# A nanobody against the epimerase NanE: residue swaps at a basic, aromatic site

The site examined here mixes two kinds of chemistry. Positive charge comes from R21, R215, K221 and R222 of the target, while W24 and W73 offer broad aromatic surfaces, with polar N166 and H189 nearby. A binder has to answer the charge with acids or hydrogen-bonding groups and still cover the aromatic surface. The target is a putative N-acetylmannosamine-6-phosphate 2-epimerase from bacteria, an enzyme of sialic acid breakdown.

Target sequence: MEKEELLNAIRGGLVVSCQARQGWPMYGTDIMVAFAKAAKQGGAVGIRATEPQNISAIKKAVDLPIIGIYKQWFEGFDVYITPTYESAAAVIEAGAEIVALDGTKRIRPNGENLKEIIARIHDNYPDILVMSDCDNLESALYAEECGTDIVSTTLSGYTEETKDQNSFNYEFVSALKNHVKVPIIAEGHISTPEELVSAYKSGADSVVVGSAITRPEIITKRFVDNLEQLKKKTI

The binder is a nanobody, a single antibody domain that makes contact through three loops (CDR1 to CDR3) and, here, part of its framework.

Starting binder sequence: QVQLVESGGGLVQAGGSLRLSCAASGSISSFLFVGWYRQAPGKQRELVAAIFNRDNIKYADSVKGRFTLSRDNAKNTVYLQMNSLKPEDTAVYYCNVDGEIDYWGQGTQVTVSS

Computed backbone of the complex, before any changes:
């Protein structure tokens, strides 16, 4: 699929993030495939997924663009979203059309840096789009300078720089729209259909939703928490 | 925005015990997942033990029967009692809370000498 055709396939739609970590109730490749099938049936235009095994299985099961990551923790490094070129290459070889990676200035394992990783991806995989998961405008401008094809808001609230941000940050999306030239994907803290619409009104080209769709334990907790609130008012 | 601070790591001989603590800056009783991961040199981070939704506790097979996870909600603290330690338990241990937002501590080193 050509790069522009791939971008157009996800523009204006919903991308669903199908991720689980060891220890979570939904952990398992077959479960990730089931979520991807459900997301497609519900009208999703793409899937975000982590780990080569899950990406490969999803690719075989649904005919949707895949934004692939590889969550890996290296001792001494805060970067964990696709931290190395090897991580990115594994995701691409598994069948992702878009590889997402940490778009911040933070140091990476193996002496690698973002600019070099992006350049190697473009050289070795010319049809692959690179998405940089950013925490703030400074990181997004940096990632654009490094040659990223797409910027996202994924790391907002997940870095030391942004740890005070606990809800969907539509102002960050607007700031990106006003300052970067590449396509913008909003992701992170999007909990309702109204927030999805707000992300588009703020200037996003596409939107990723995760835990509000693919974490039934989070969804269940939201219902239970509202019931506890009712019980406190009654008592 | 919850901050997590681990303590209690150190060097211990095989067969010994350590008690890890994770102090949270806010309430931990409301999180879906509270527990510990570890990462040994050259390995990826793996689950050790977790409390799900109050009182459901899961242990990795490799530590079951030797490690005990508990918490003190009044102190916003999670504990990992590690008994009968083995050299293969050597790792950095990370406290984790998870729900709408995922929080990690800085880690505490546990080294088990043979």
């Amino acid at each position: 699929m050509e790069k522009e055709e791939l971008l157009n396939a996800i523009r204006g739609g919903l991308v669903v993030s199908c991720q689980a970590r060891q220890g979570w109730p939904m952990y398992g490749t077959d479960i990730m495939v089931a979520f991807a099938k459900a997301a497609k049936q519900g009208g999703a235009v793409g899937i975000r997924a982590t780990e080569p095994q899950n990406i490969s299985a999803i690719k075989k099961a649904v005919d949707l663009p895949i934004i692939g990551i590889y969550k890996q923790w290296f001792e001494g490094f805060d970067v964990y979203i696709t931290p190395t070129y090897e991580s990115a290459a594994a995701v691409i070889e598994a069948g992702a059309e878009i590889v997402a990676l940490d778009g911040t200035k933070r140091i990476r394992p193996n002496g690698e840096n973002l600019k070099e990783i992006i350049a190697r991806i473009h050289d070795n995989y010319p049809d692959i789009l690179v998405m940089s998961d950013c925490d703030n405008l400074e990181s997004a401008l940096y990632a654009e300078e490094c040659g990223t094809d797409i910027v996202s808001t994924t790391l907002s609230g997940y870095t030391e720089e942004t740890k005070d941000q606990n809800s969907f940050n539509y102002e960050f999306v607007s700031a990106l729209k006003n300052h970067v030239k590449v396509p913008i994907i909003a992701e992170g803290h999007i909990s309702t259909p109204e927030e999805l619409v707000s992300a588009y009104k703020s200037g996003a080209d596409s939107v990723v939703v995760g835990s509000a769709i693919t974490r039934p334990e989070i969804i269940t907790k939201r219902f239970v928490d509202n019931l506890e609130q009712l019980k406190k008012k009654t008592i | 925005q919850v901050q997590l601070v681990e303590s209690g790591g150190g060097l211990v001989q095989a067969g010994g015990s350590l008690r890890l603590s994770c102090a949270a800056s806010g309430s931990i009783s409301s999180f879906l997942f509270v527990g510990w991961y570890r990462q040994a040199p050259g390995k990826q981070r793996e689950l050790v033990a977790a409390i799900f939704n109050r009182d459901n506790i899961k242990y990795a097979d490799s530590v079951k029967g030797r490690f005990t996870l508990s918490r003190d909600n009044a102190k916003n603290t999670v504990y990992l009692q590690m008994n009968s330690l083995k050299p293969e338990d050597t790792a950095v241990y990370y406290c984790n809370v998870d729900g709408e937002i995922d929080y990690w501590g800085q880690g505490t080193q546990v080294t088990v000498s043979s």

Residues are numbered sequentially along each chain as shown, not by an antibody scheme. All structures are computed models, and every effect on binding is read from those models, with no experiment behind it.

In the starting model, CDR3 supplies the acids: D98 pairs with the target's R215, E100 with R222 and D102 with R21. In CDR1, L32 lies against E217, I218 and K221, and F33 against G23 and W24. The framework residues Y37, Q39, R45, L47 and W104 cover R21, Q22 and W73. Each design below is compared with the working design, the best one up to that point.

## 1. I101->N

I101 sits in CDR3 among the binder's acids, and its apolar side chain packs against the target's Y158, N166 and H189. The swap puts a smaller, polar amide there.

The calculation favors this design, and N101 is carried forward into the working design. The gain does not come from more contact: N101 keeps only N166, and hydrogen bonds made elsewhere by Y37, D98 and G99 drop out of the model. A plausible reason is that an amide suits these partly polar surroundings better than a greasy side chain does.

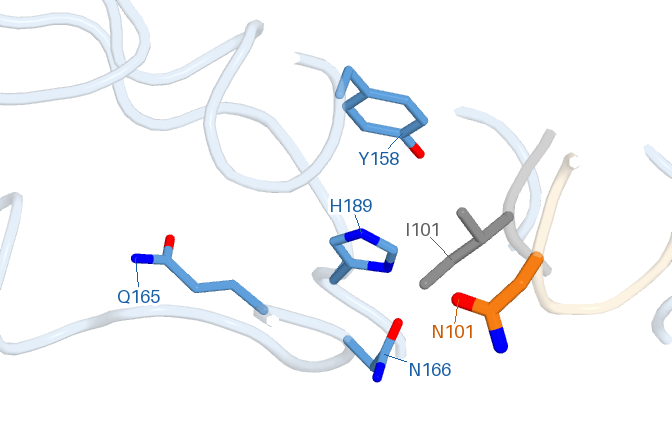
Close-up of I101->N, with the old side chain in gray, the new one in orange and the target's Y158, Q165, N166 and H189 in blue. Dashes in these pictures mark polar contacts in a single prediction; the text follows the consensus of the predictions, so the two can differ.

## 2. F33->L

F33, in CDR1, rests its ring on the target's W24. Leucine keeps the apolar character but gives up the aromatic ring.

By the model, this design is about as likely to bind as the working design, which stays as it was. L33 only grazes W24, and the neighboring L32 loses its contact with I218. The ring of F33 may therefore contribute little that another apolar side chain cannot replace.

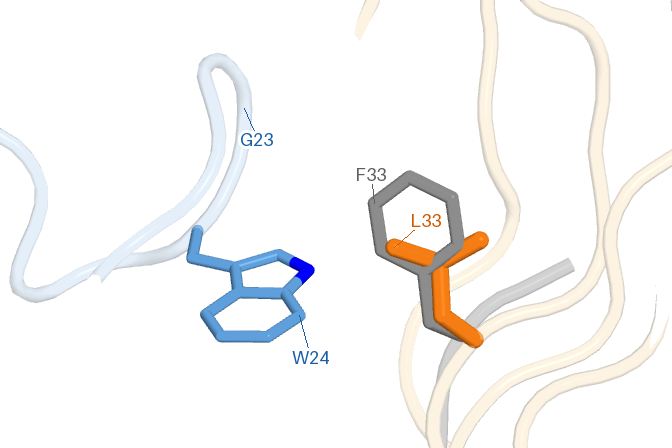
Close-up of F33->L beside the target's G23 and W24.

## 3. S30->N with N96->D

Two swaps arrive together. S30, in CDR1, uses its backbone to hydrogen-bond the target's K221. N96, at the start of CDR3, lightly touches R21, and aspartate would give it a negative charge.

This design is predicted to impair binding severely, so neither swap is kept. N30 retains the backbone hydrogen bond, and D96 does form a salt bridge with R21. The binder's placement shifts, however, and the salt bridges from D98 to R215 and from E100 to R222 are lost, while D102 now pairs with K71. One more acid may upset how the loop's existing charges are shared out, though the pair of swaps cannot be separated here.

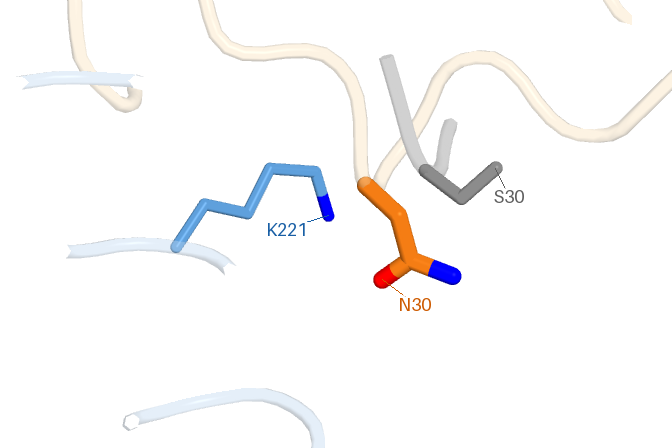
Close-up of S30->N beside the target's K221.

## 4. F33->Y

The working design still has F33 against W24. Tyrosine keeps the ring and adds a hydroxyl group.

The calculation disfavors the swap, and F33 stays. This happens even though the contacts look richer: Y33 reaches both W24 and P25, and Y37 and D98 gain polar contacts with R21 and W24. The added hydroxyl may be a poor match for a largely apolar contact, but the contacts alone do not explain the loss.

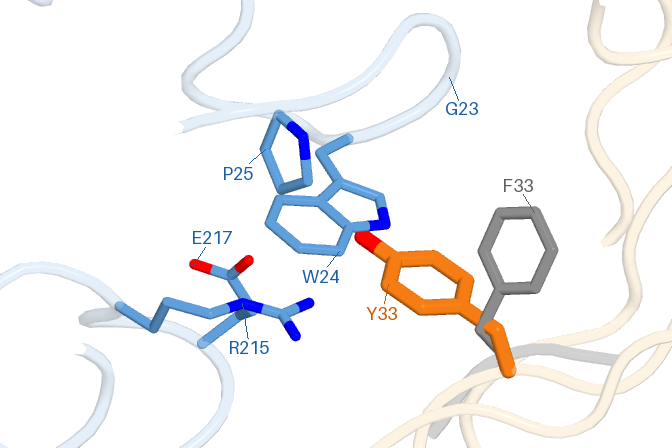
Close-up of F33->Y beside the target's G23, W24, P25, R215 and E217.

## 5. K58->N

K58 lies in CDR2, at the margin of the interface, where it just reaches the target's G23. Asparagine is shorter and carries no charge.

Expected affinity is essentially unchanged, and the working design keeps K58. N58 has no steady contact with the target. Since the lysine had so little to lose, a neutral result is unsurprising.

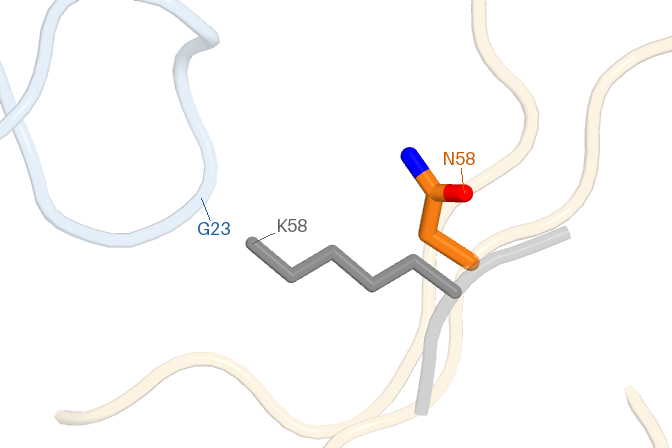
Close-up of K58->N beside the target's G23.

## 6. F31->M

F31, in CDR1, makes slight contact with the target's K221. Methionine is also apolar, but flexible rather than aromatic.

The model sees no real difference between the two, and F31 remains. M31 touches K221 just as lightly. At such a marginal contact, the choice between these two apolar side chains seems to matter little.

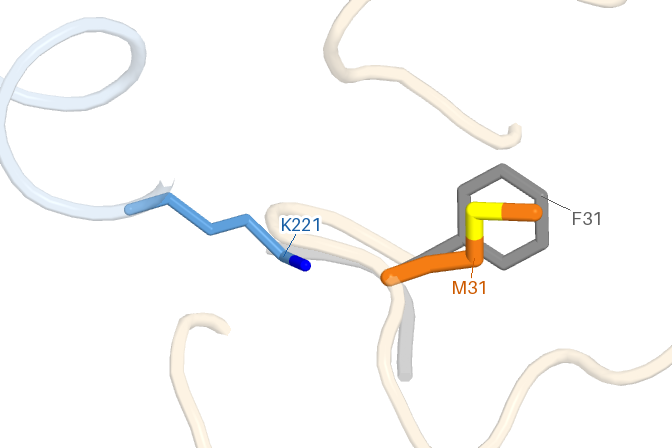
Close-up of F31->M beside the target's K221.

## 7. L32->W with Y103->N

L32 is the main apolar contact of CDR1, set against the target's E217, I218 and K221. Y103, late in CDR3, has a faint contact with N166. This design gives the first a much larger aromatic side chain and the second a small polar one.

It is much less likely to bind, by the model, and both swaps are dropped. W32 in fact touches more of the target, adding W24, P25 and R215 to the leucine's three partners, while N103 loses its contact. Tryptophan may simply be too bulky for the space leucine fills, but the change at Y103 could share the blame.

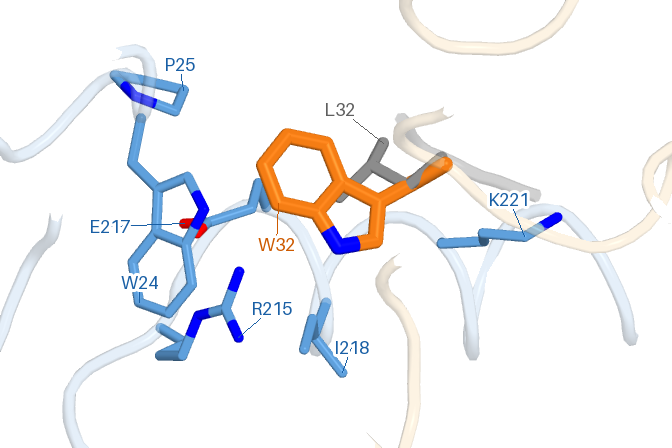
Close-up of L32->W beside the target's W24, P25, R215, E217, I218 and K221.

## 8. S30->Q

S30 appears again, this time alone. Its link to the target is the backbone hydrogen bond to K221, and glutamine extends the side chain while keeping it polar and uncharged.

Predicted binding holds level, and the working design keeps S30. Q30 makes the same backbone hydrogen bond. Because that bond does not depend on the side chain, tolerance of another polar residue makes sense.

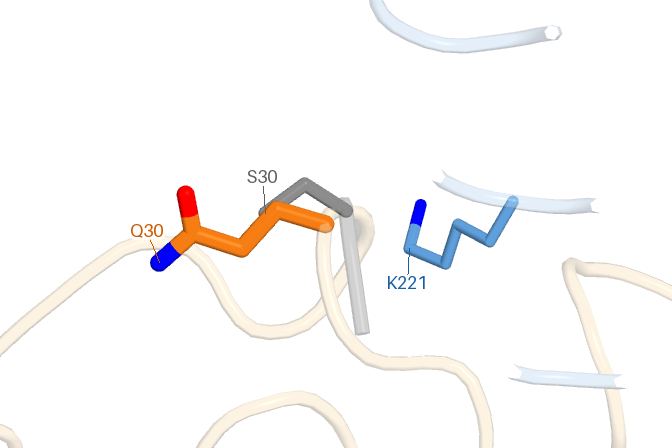
Close-up of S30->Q beside the target's K221.

## 9. L32->F

Here L32 changes on its own, from its place against E217, I218 and K221 to phenylalanine, an aromatic side chain smaller than tryptophan.

The swap is expected to reduce affinity, and L32 is retained. F32 keeps all three partners and adds P25, so contact is not what is missing. The likelier problem is size or shape, with the ring fitting less comfortably than the leucine.

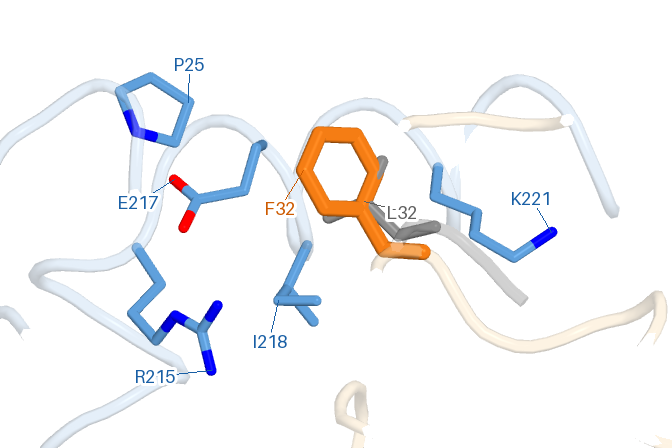
Close-up of L32->F beside the target's P25, R215, E217, I218 and K221.

## 10. D98->N with E100->F

Both swaps remove a negative charge from CDR3. D98 packs on the target's W24 and forms a salt bridge with R215, while E100 forms one with R222.

The calculation ranks this design level with the working design, which is left unchanged. N98 stays on W24 and replaces the salt bridge with a hydrogen bond to R215. F100 gives up R222 and packs instead on H189, S191 and S211, while G99 and N101 each gain a hydrogen bond. These new contacts may offset the lost charge pairs, at least when the two swaps come together.

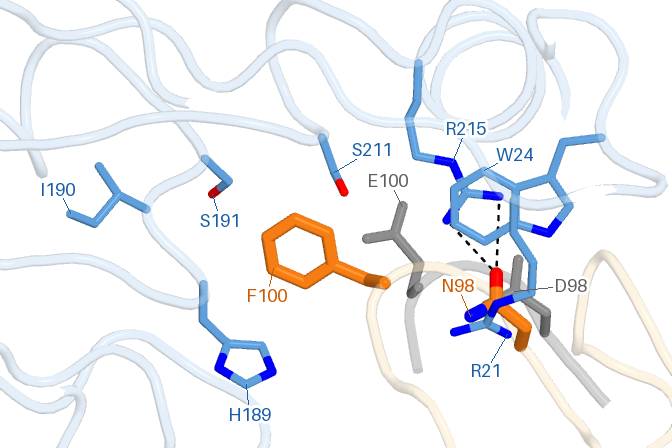
Close-up of D98->N and E100->F beside the target's R21, W24, H189, I190, S191, S211 and R215.

## 11. G99->N with E100->M

G99 lightly touches the target's R215 and I218, and E100 holds its salt bridge with R222. The first swap gives the glycine a polar side chain, and the second exchanges the acid for a flexible apolar one.

Binding is predicted to suffer badly, and the working design keeps both original residues. N99 has only faint contacts, with I218 and K221. M100 loses the salt bridge and is left with a backbone hydrogen bond to Y158, although Y37 gains one to R21. Unlike the phenylalanine tried at position 100, methionine shows no new packing to make up for the lost charge. The side chain added at G99 may also do harm, and this design cannot tell the two apart.

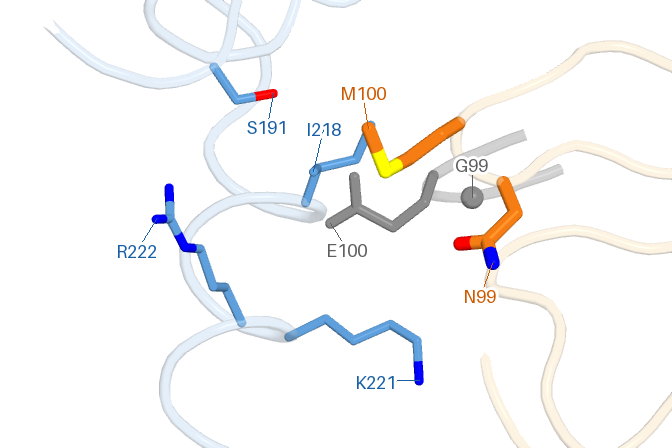
Close-up of G99->N and E100->M beside the target's S191, I218, K221 and R222.

## 12. N101->R

The asparagine carried forward at position 101 packs on the target's N166. Arginine is longer and positively charged.

No meaningful change in affinity is expected, and N101 stays. R101 hydrogen-bonds to N166 and to the backbone of G157, and it also packs on H189, while Q1 loses its contact with D164. The extra contacts bring no predicted gain, perhaps because another positive charge is of little use on a surface already rich in them.

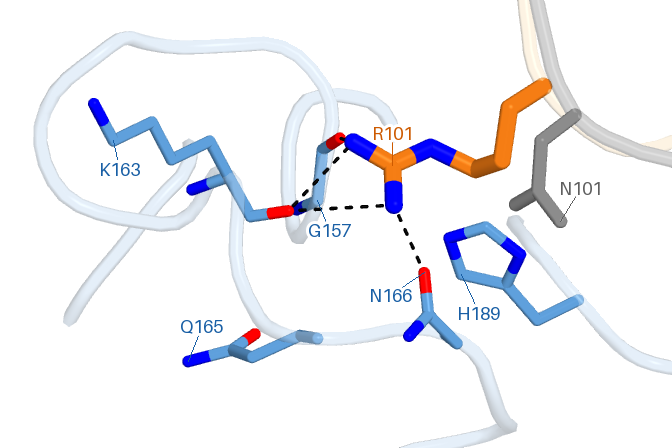
Close-up of N101->R beside the target's G157, K163, Q165, N166 and H189.

## 13. F52->L with R54->K

Both positions are in CDR2. F52 barely reaches the target's G23, and R54 has no steady contact. Each swap is conservative, one apolar side chain for another and one positive charge for another.

This design is predicted to improve binding, so L52 and K54 both join N101 in the working design. The contacts do not explain why: L52 grazes G23 as F52 did, and K54 still touches nothing steadily. Nor can the gain be assigned to either swap.

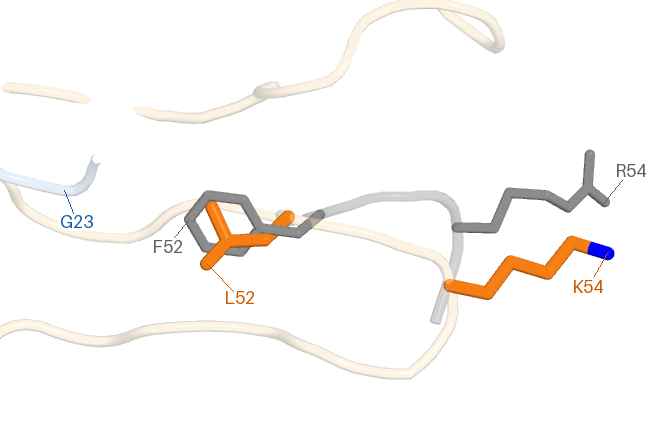
Close-up of F52->L and R54->K beside the target's G23.

## 14. S29->A with K58->N

S29, in CDR1, has no steady contact with the target, and K58 again only brushes G23. The swaps remove a hydroxyl group from one and a charge from the other.

By the model, the pair leaves binding where it was, and neither swap is adopted. A29 remains clear of the target, and N58 touches G23 as faintly as the lysine did. Both positions lie at the edge of the interface, which fits the flat result.

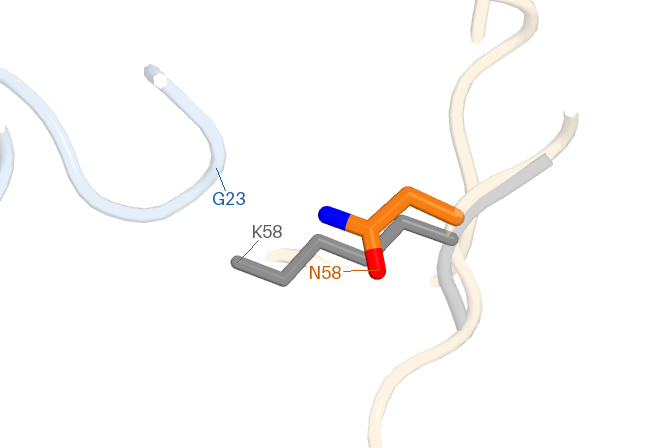
Close-up of K58->N beside the target's G23.

## 15. F33->L

This swap returns in the new working design, where F33 packs on both G23 and W24.

Again the calculation neither favors nor disfavors it, and F33 remains. L33 packs on G23 but no longer on W24, while Y37 and D98 pick up contacts with R21, Q22 and W24. As before, an apolar side chain without a ring appears to be enough.

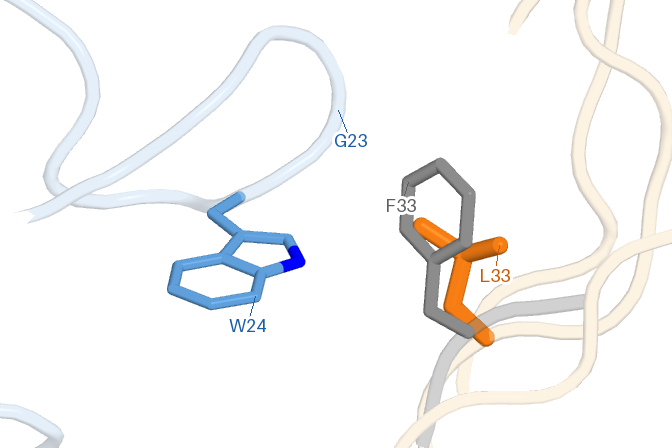
Close-up of F33->L beside the target's G23 and W24.

## 16. D102->K

D102, near the end of CDR3, forms a salt bridge with the target's R21. Lysine reverses its charge.

The model makes this design far less likely to bind, and D102 is kept. K102 packs on Y158 instead, the binder shifts, and D98 and E100 lose their salt bridges with R215 and R222. Placing a positive charge where an acid had faced R21 would be expected to cause repulsion, which may be what drives the shift.

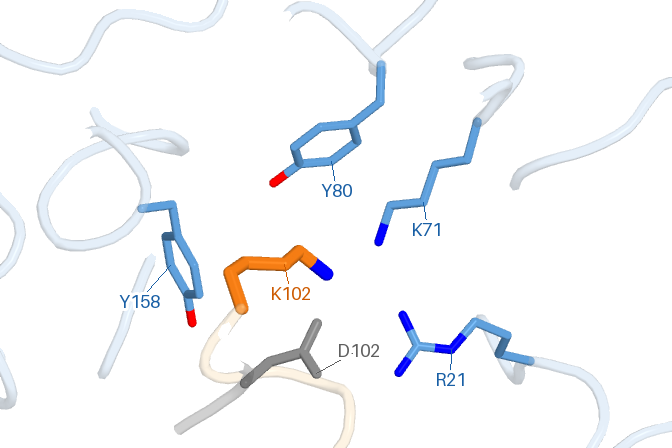
Close-up of D102->K beside the target's R21, K71, Y80 and Y158.

The overall best is therefore the working design with three changes from the start: I101->N, F52->L and R54->K. It is favored over the starting binder by the calculation.

Final binder sequence: QVQLVESGGGLVQAGGSLRLSCAASGSISSFLFVGWYRQAPGKQRELVAAILNKDNIKYADSVKGRFTLSRDNAKNTVYLQMNSLKPEDTAVYYCNVDGENDYWGQGTQVTVSS

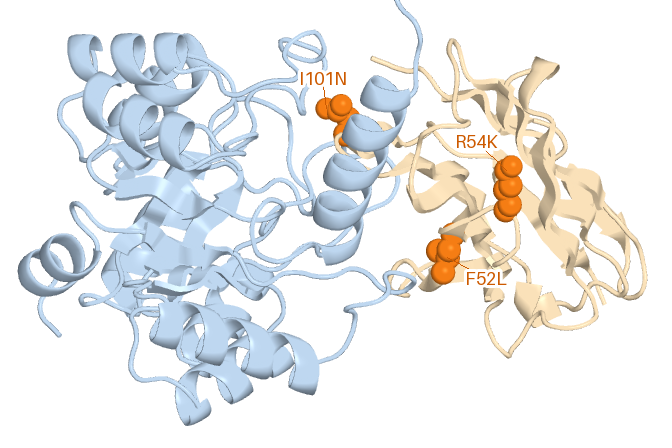
The whole final complex, with the target in pale blue, the binder in pale orange and the side chains that differ from the start as orange spheres.

## What this target wants from a binder

The predictions favor a CDR3 that meets the target's arginines with acids. D102, facing R21, has the clearest case, since reversing its charge is strongly disfavored. D98 and E100 pair with R215 and R222, but their charges are not strictly required: asparagine and phenylalanine together hold level. Methionine at position 100 looks risky, though it was tried only alongside a change at G99. A further acid at position 96 is also doubtful, having been tested only together with S30->N.

In CDR1, position 32 favors leucine over larger aromatic side chains, even when these touch more of the target. Position 33 accepts phenylalanine or leucine but not tyrosine, which suggests an apolar side chain without a hydroxyl group. At position 30 the backbone makes the contact, so serine and glutamine serve equally well.

Position 101 favors asparagine over isoleucine, with arginine no better than asparagine. The benefit is not a matter of contact, as N101 is not among the main contacts of the final model. In CDR2, leucine at 52 and lysine at 54 are favored as a pair, for reasons the contacts leave open. Positions 31 and 58 tolerate the changes tried and offer little leverage.

The framework contacts from Y37, Q39, R45, L47 and W104 to R21, Q22 and W73 were never varied, so keeping them is the cautious choice. Above all, the predictions warn against equating more contact with better binding: several swaps here gain contacts and gain nothing else.